Changes to a minibinder against a DUF1579 domain-containing protein

An arginine on one strand of the target stands out in this site, ringed by glutamates from the starting binder. The target is a DUF1579 domain-containing protein from Bacteroidota, and the binder is a 67-residue design with three helices and a loop after the first. Nothing here is measured: every structure and outcome is a computed prediction.

Target sequence: MKKITIIVCLLFNGLGANAQEEYYNANIKTQLKDLHVMVGSWEGTGWASNPKTREKMDFTQHEDISYALDSTIIIVKGKGTSNEKIIHDAFAVISNNPNGGYFMTSFLGDGKEGKYELVGSKGNYVWKIPTPQGQVIYTMQITEETWKEVGEFEMEGKRYPFFEMNLKKINN

Starting binder: DDEDIVDELIQLLIDAVVNPFGHRFSYDIDDLVEAFEEIVDEVGDDFSEEVKKLVQIIAEILRGERE

This is the structural model for those sequences.
């Protein structure tokens, strides 16, 4: 009787007291904490190239970024408008990359999707998309109050900016 | 004028390259094709090798995206 009671108590204490913390991967939670600076709601403006006019298109952007699955992933919802028309609507998940950095898995309202590598720390992040002609590079500089992001195409050692946004964190 | 056309083709190449991935923005493929056709019409028959290369690359990208 004493041995059975002791075994049952240890099993229940282990499962009951620590089950939620042991269920969610602690190393993944720690890795995701480095992205805490981006969590919150953001709004601001930017520009992108416009092939129809061959000029810059100004836009407004709203980003809602939150933890999910007990801080083991981050959900990103972004919406951009120009002249009161939706030009961008996206849902993305940022997850741990076991080889270092993060993955960003993105779905757009126009049906496009992709999975990309995100690297960096301390508010300075980069995500890259290789192409046959070179690569697309997005560079992020994020503080507790500001988010600047620049999109560039790199080809043959030259960089061509095609996108920029400057967001501010919405209080509350 | 040749520098202006090259710059316009490079910008269109950028737009065409980023469009399939579309993570911040994507474009209507018909708008990209229309812009490409307008630039080609502006170039006319006077193709430098640099312009010819850019036109060929952009045409291949846009063909792939339409399919």
């Amino acid at each position: 009787m004493k041995k059975i009671t002791i075994i049952v108590c240890l099993l229940f204490n282990g499962l009951g007291a620590n089950a939620q913390e042991e269920y969610y991967n602690a190393n993944i939670k720690t890795q995701l904490k480095d992205l805490h600076v981006m969590v919150g709601s953001w709004e601001g403006t930017g520009w992108a190239s416009n092939p129809k006019t061959r000029e810059k298109m100004d836009f407004t952007q709203h980003e809602d970024i939150s933890y999910a699955l007990d801080s083991t992933i981050i959900i990103v919802k972004g919406k951009g408008t120009s002249n009161e028309k939706i030009i961008h609507d996206a849902f993305a998940v940022i997850s741990n990359n076991p080889n270092g950095g993060y993955f960003m898995t993105s779905f757009l309202g126009d049906g496009k999707e992709g999975k990309y590598e995100l690297v960096g720390s301390k508010g300075n992040y980069v995500w890259k998309i290789p192409t046959p002609q070179g690569q697309v590079i997005y560079t992020m500089q994020i503080t507790e109050e500001t988010w600047k992001e620049v999109g560039e195409f790199e080809m043959e050692g030259k960089r061509y900016p095609f996108f920029e946004m400057n967001l501010k964190k919405i209080n509350n | 004028d040749d520098e202006d056309i090259v710059d316009e083709l490079i910008q269109l190449l950028i737009d065409a390259v980023v469009n399939p991935f579309g993570h911040r923005f994507s474009y209507d493929i018909d708008d990209l094709v229309e812009a490409f056709e307008e630039i080609v019409d502006e170039v006319g028959d006077d193709f430098s090798e640099e312009v010819k290369k850019l036109v060929q690359i952009i045409a291949e990208i846009l063909r792939g995206e339409r399919e």

All changes are to the binder. Each round modifies the current lead, initially the starting design, and is compared with it.

Round 1. All told, the E38D variant is predicted to bind no differently, and is not kept. E38, on helix 2, forms a salt bridge with target R54, which the shorter aspartate does not maintain. Binder E8 and E42 also pair with that arginine, which may make this bridge dispensable.

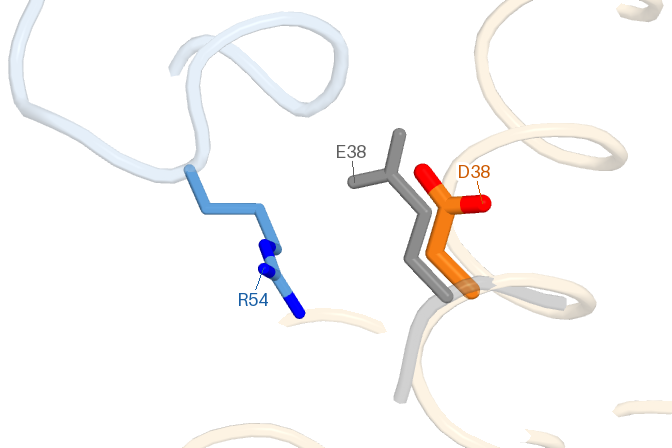
E38D beside target R54, with the old side chain gray, the new one orange and the target's residues blue. The close-ups each come from a single predicted structure, whose polar contacts are dashed; only those that persist from model to model count as bonds in the text.

Round 2. The Y27L/E38V variant is predicted to be a far worse binder than the current lead. Loop residue Y27 hydrogen-bonds to target S49 and rests against P51. Leucine cannot make those bonds, and valine cannot pair with target R54. The variant has no reliable placement, and the two effects cannot be separated.

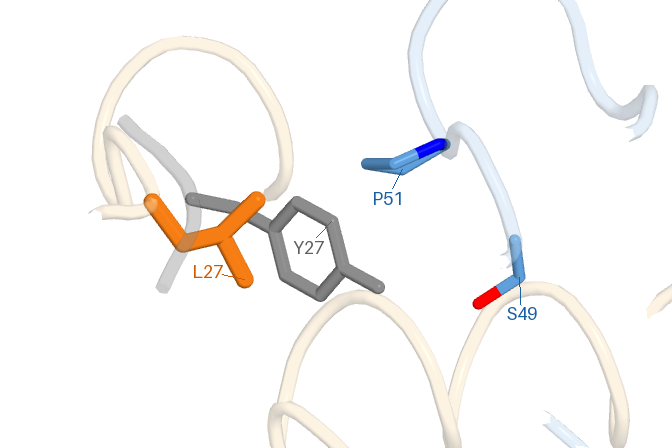
Y27L with target S49 and P51, the variant laid onto the earlier pose.

Round 3. L12W/Y27D against the current lead: a large predicted advantage to the lead. L12, on helix 1, has no lasting target contact, whereas aspartate at 27 removes the ring lying against target S49 and P51. That makes Y27D the likelier cause, though the binding mode is too uncertain to inspect.

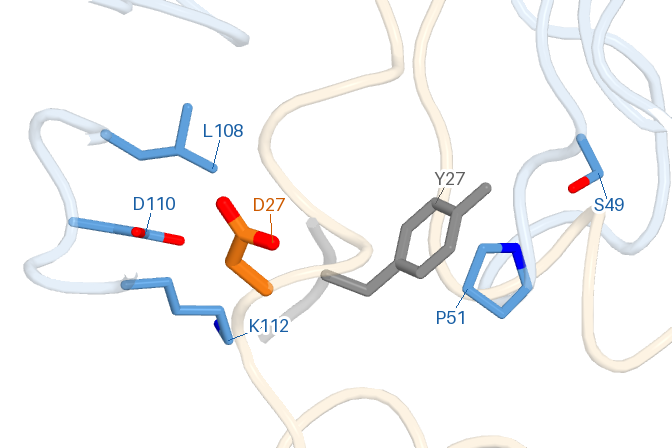
Y27D with target S49, P51 and D110, the variant laid onto the earlier pose.

Round 4. Under V18G/S26W, predicted affinity falls sharply. V18, on helix 1, sits against target V136 and F162, and loop residue S26 hydrogen-bonds to target D110. Glycine removes a nonpolar contact and can loosen a helix, while tryptophan may crowd the loop. Either could explain why no dependable complex emerges.

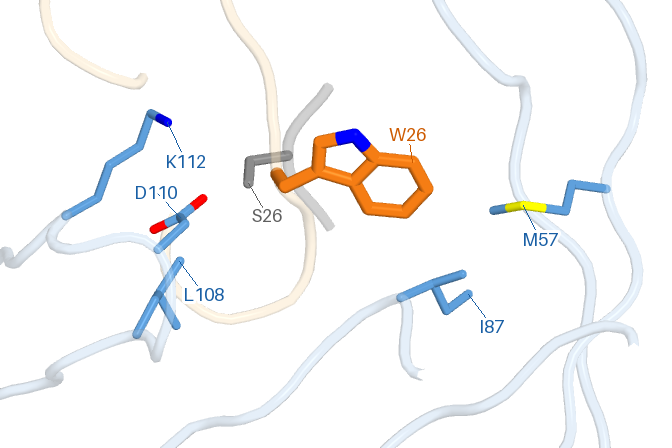
S26W near target I87, L108, D110 and K112.

Round 5. With R24F/D31P, predicted binding goes down. Loop residue R24 forms salt bridges with target E63 and E149. Phenylalanine keeps the backbone hydrogen bond to target H88 and lies against F59 and F163, but offers the acids no charge. Position 31 only grazes target K52 before and after, although proline could also disturb helix 2.

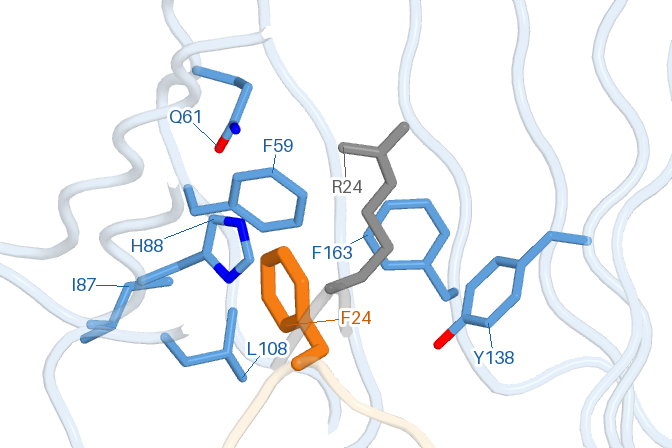
R24F among target F59, H88, Y138 and F163.

Round 6. For I10Y/S26A, the model gives impaired binding. On helix 1, tyrosine retains the contact of I10 with target Y160 and adds M155. Alanine stays against target K112 but loses the serine's hydrogen bond to D110. That loss is a plausible cost, but the larger ring may also contribute.

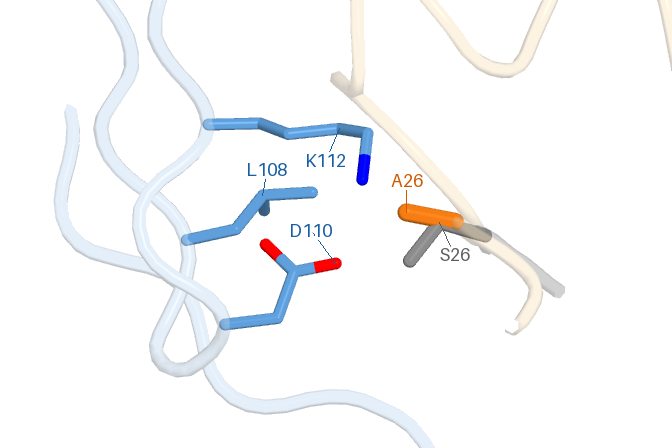
S26A near target L108, D110 and K112.

Round 7. Overall, the L12V/F25S variant is expected to bind more weakly. Position 12 remains without a steady partner. F25, in the loop, fills a largely nonpolar patch of target A48, M57, F59, I87, H88 and F163, whereas serine merely brushes K112. The binder shifts, and its I14, V17 and F21 lose contacts, suggesting that a small polar residue cannot anchor the loop here.

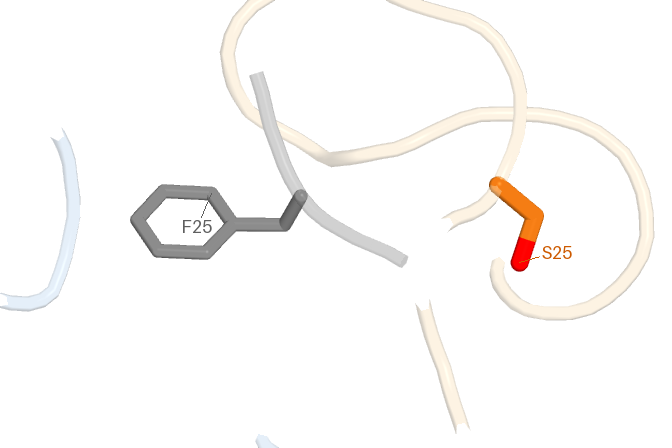
F25S, with the old binder laid onto the new pose.

Round 8. The Y27F variant is predicted to be a much poorer binder than the current lead, and cannot be placed with confidence. Only a hydroxyl group is removed, so the tyrosine's hydrogen bonding to target S49 appears to matter beyond the packing of its ring. This would also account for rounds 2 and 3.

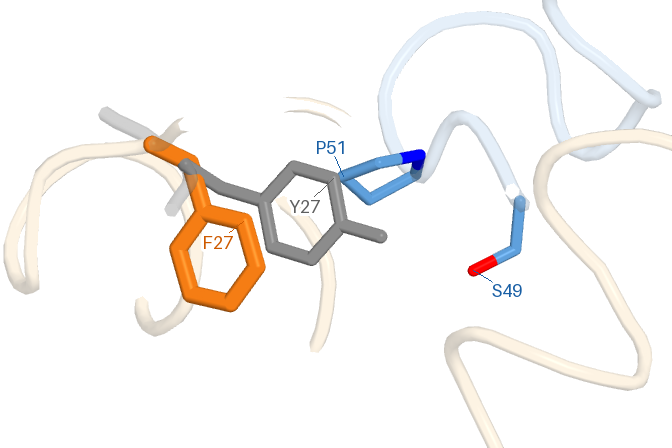
Y27F with target S49 and P51, the variant laid onto the earlier pose.

Round 9. E8D/I14T against the current lead: the predicted advantage goes to the variant, which becomes the lead. Both positions are on helix 1. D8 preserves the salt bridge with target R54, and T14 stays against target F153 and F162 while releasing Y160. Binder F21 and H23 gain hydrogen bonds to target Y116 and S106, and Y27 keeps only its bond to the S49 backbone. A smaller residue at 14 may let the binder settle differently, but neither change is tested alone.

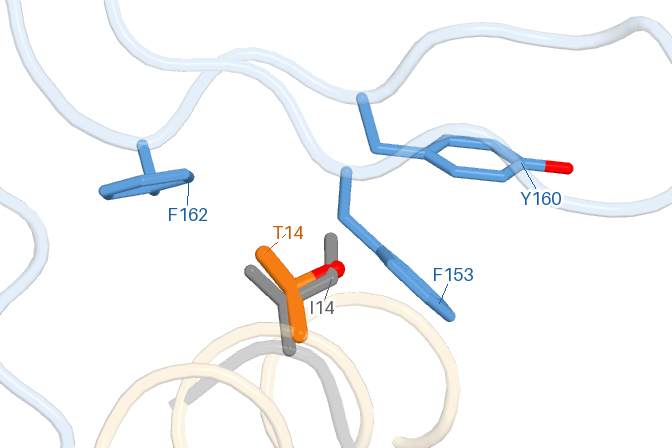
I14T against target F153, Y160 and F162.

Round 10. Under V18A, predicted affinity drops steeply, and no trustworthy pose remains. Alanine suits a helix well, so the likely cost is the loss of valine's packing against target V136 and F162. The glycine of round 4 fits the same reading.

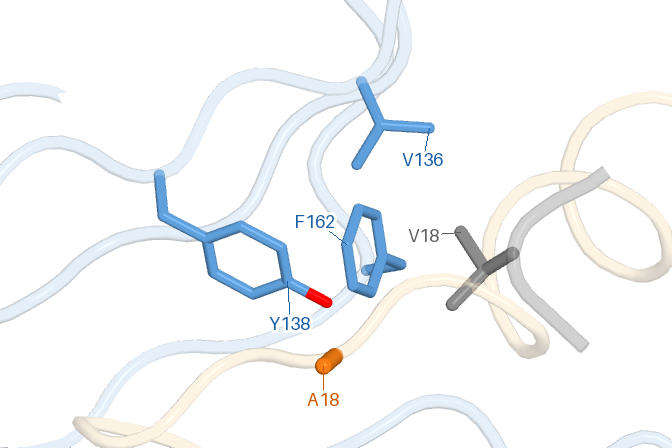
V18A with target V136, Y138 and F162, the variant laid onto the earlier pose.

Round 11. With P20K, predicted binding goes up, and the change is carried forward. Both residues barely reach target K112, so direct contact does not explain the gain. Removing proline may relax the end of helix 1. Binder V17 and F21 now meet target Q133 and P132, and the G22 backbone bonds to target Y138, while contacts with V136, Y116 and I129 lapse.

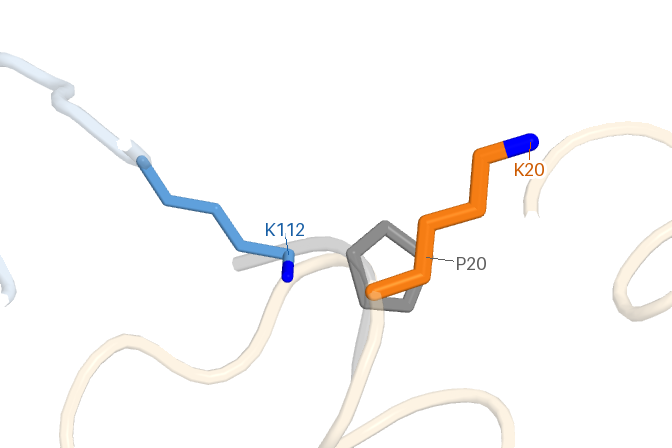
P20K near target K112.

Round 12. For V17E/F25I, the model gives essentially unaltered binding, and the lead stands. On helix 1, glutamate turns valine's packing on target T131 into a hydrogen bond and also bonds to the Q133 backbone. Isoleucine keeps target I87 and reaches M57 and F162, giving up the ring's other partners. The pair is tolerated, though a gain could be masking a loss.

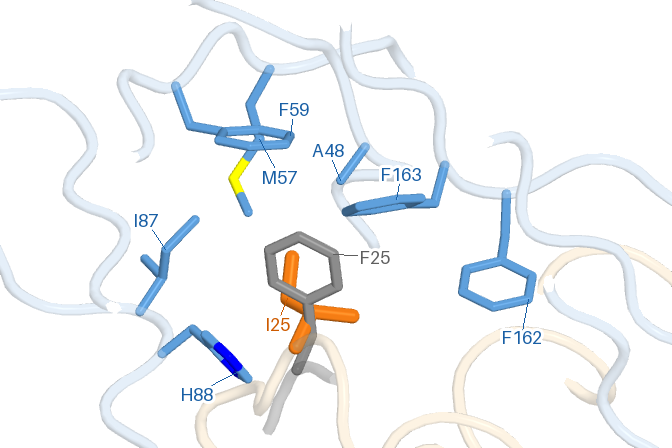
F25I among target M57, F59, I87, F162 and F163.

Round 13. On balance, the I57M variant is predicted to bind no differently, and is set aside. I57, on helix 3, hardly touches target Q133. The longer methionine does pack against it, but nonpolar contact with a polar residue at the rim probably offers little.

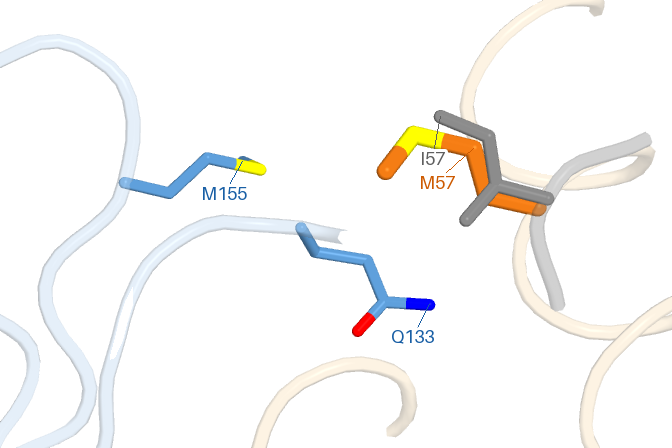
I57M near target Q133 and M155.

Round 14. The K53Q variant is predicted to be about as good a binder as the current lead, which stays. K53, on helix 3, forms a salt bridge with target E156, while glutamine finds no steady partner. A peripheral ion pair competing with water may be worth little.

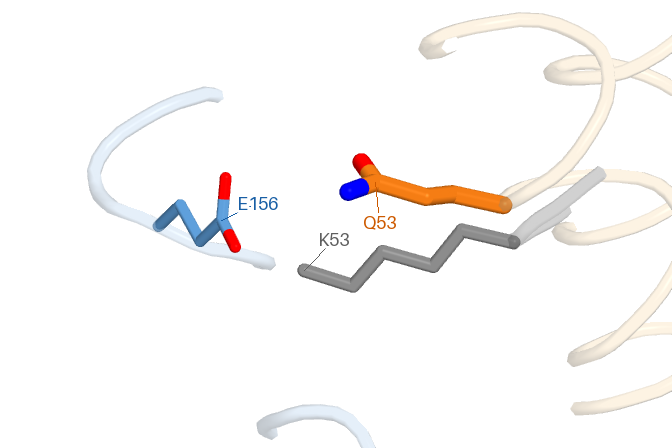
K53Q near target E156.

Round 15. E38D against the current lead: a predicted tie, so E38 remains. As in round 1, shortening the side chain breaks the salt bridge with target R54. The same result in a changed background supports the view that this bridge is optional.

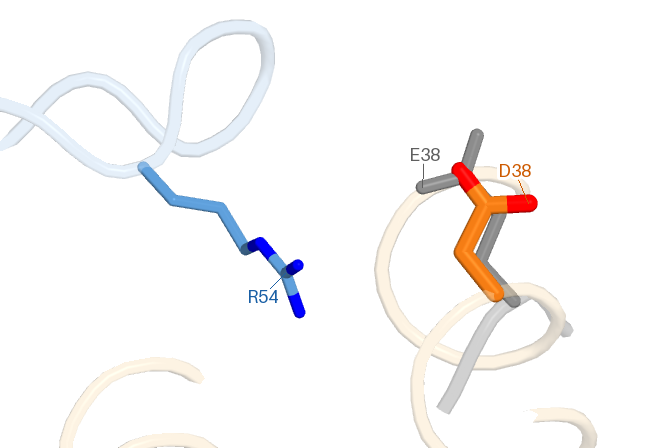
E38D beside target R54.

Round 16. Under D15M/F25V, predicted affinity goes up, and the variant becomes the lead. On helix 1, methionine trades the aspartate's hydrogen bond to target S49 for packing along S49, N50 and P51. Valine keeps target A48 and I87 and adds F162, leaving F59, H88 and F163. Binder H23 now rests on target H88 and L108, perhaps helped by the smaller residue at 25. The credit belongs to the pair.

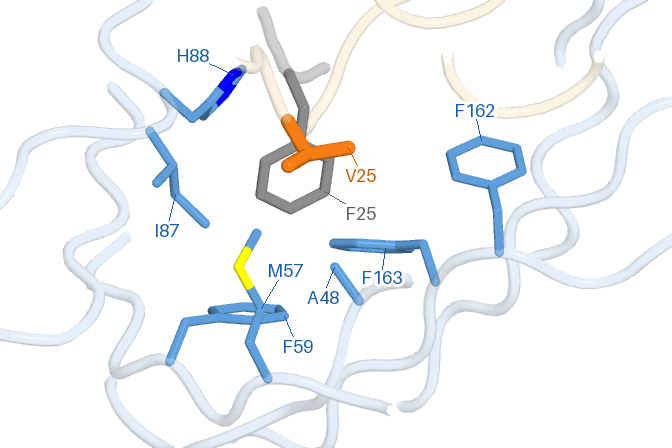
F25V among target A48, I87, H88 and F162.

Round 17. With I10Q/H23E, predicted binding goes down sharply, leaving no credible pose. Loop residue H23 nestles among target H88, L108, W127 and Y138 and hydrogen-bonds to S106. Glutamate would put a charge in this largely aromatic and nonpolar pocket, while glutamine makes the contact of position 10 with target Y160 more polar. Either could contribute.

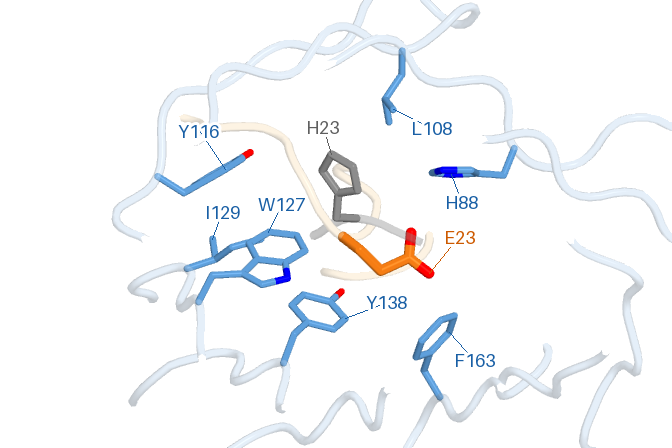
H23E among target H88, L108, W127 and Y138.

Round 18. For H23E/I57M, the model gives severely impaired binding, again without a settled placement. I57M was neutral in an earlier lead, and H23E is shared with round 17. Replacing the histidine ring with an acid is therefore the probable cause in both rounds.

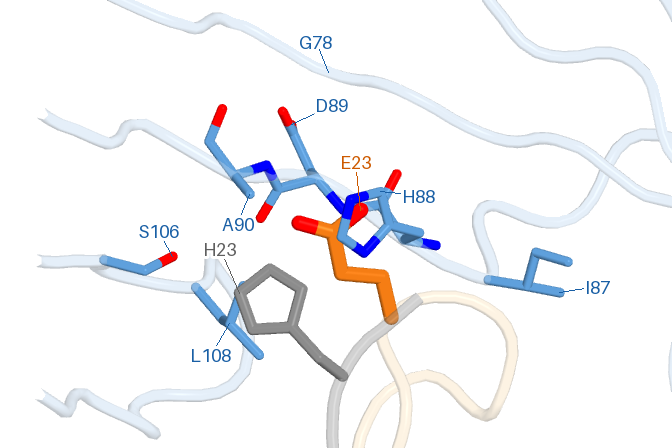
H23E with target H88, S106 and L108, the variant laid onto the earlier pose.

Round 19. All told, the L13Y/I61Y variant is predicted to bind more weakly and is not kept. On helix 1, Y13 retains leucine's contacts with target F153 and M155 and adds Q133. On helix 3, Y61 hydrogen-bonds to Q133, which isoleucine only skimmed. However, binder V17 loses Q133, and H23 stops packing on target H88 and Y138. The added bulk may push the binder out of its better fit.

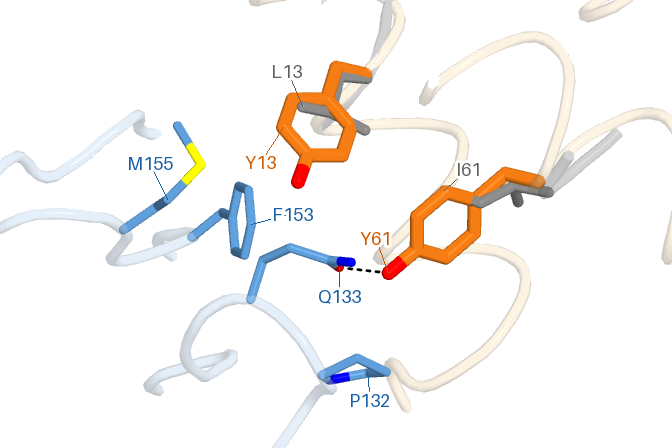
L13Y and I61Y with target P132, Q133, F153 and M155.

The best design overall is that of round 16, carrying E8D, I14T, D15M, P20K and F25V. It is predicted to bind far better than the start, with a confidently modelled interface.

Final binder: DDEDIVDDLIQLLTMAVVNKFGHRVSYDIDDLVEAFEEIVDEVGDDFSEEVKKLVQIIAEILRGERE

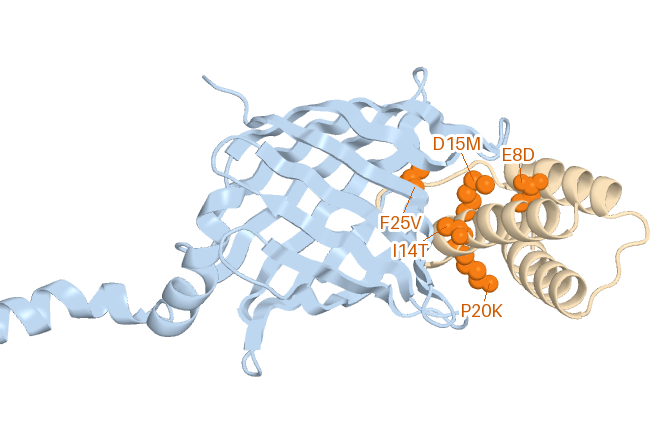
The final complex, with the target pale blue, the binder pale orange and side chains that differ from the start as orange spheres.

The predictions favor an interface carried by helix 1 and the following loop. The clearest preferences are tyrosine at binder position 27, hydrogen-bonded to the target S49 backbone, and valine at 18, against target F162. Paired changes also support histidine at 23 in the pocket by target S106 and W127, arginine at 24 facing target E63 and E149, and a nonpolar residue at 25, where valine suffices. Lysine is preferred to proline at 20. Threonine at 14 and methionine at 15 belong to favored pairs, without separate proof.

The predictions argue against removing the hydroxyl at 27 or shrinking 18 and, less directly, against an acid at 23, loss of charge at 24, serine at 25, alanine or tryptophan at 26, and tyrosines at both 13 and 61. The salt bridges from binder positions 38 and 53 each appear dispensable, and extra contact with target Q133 brings no predicted gain by itself.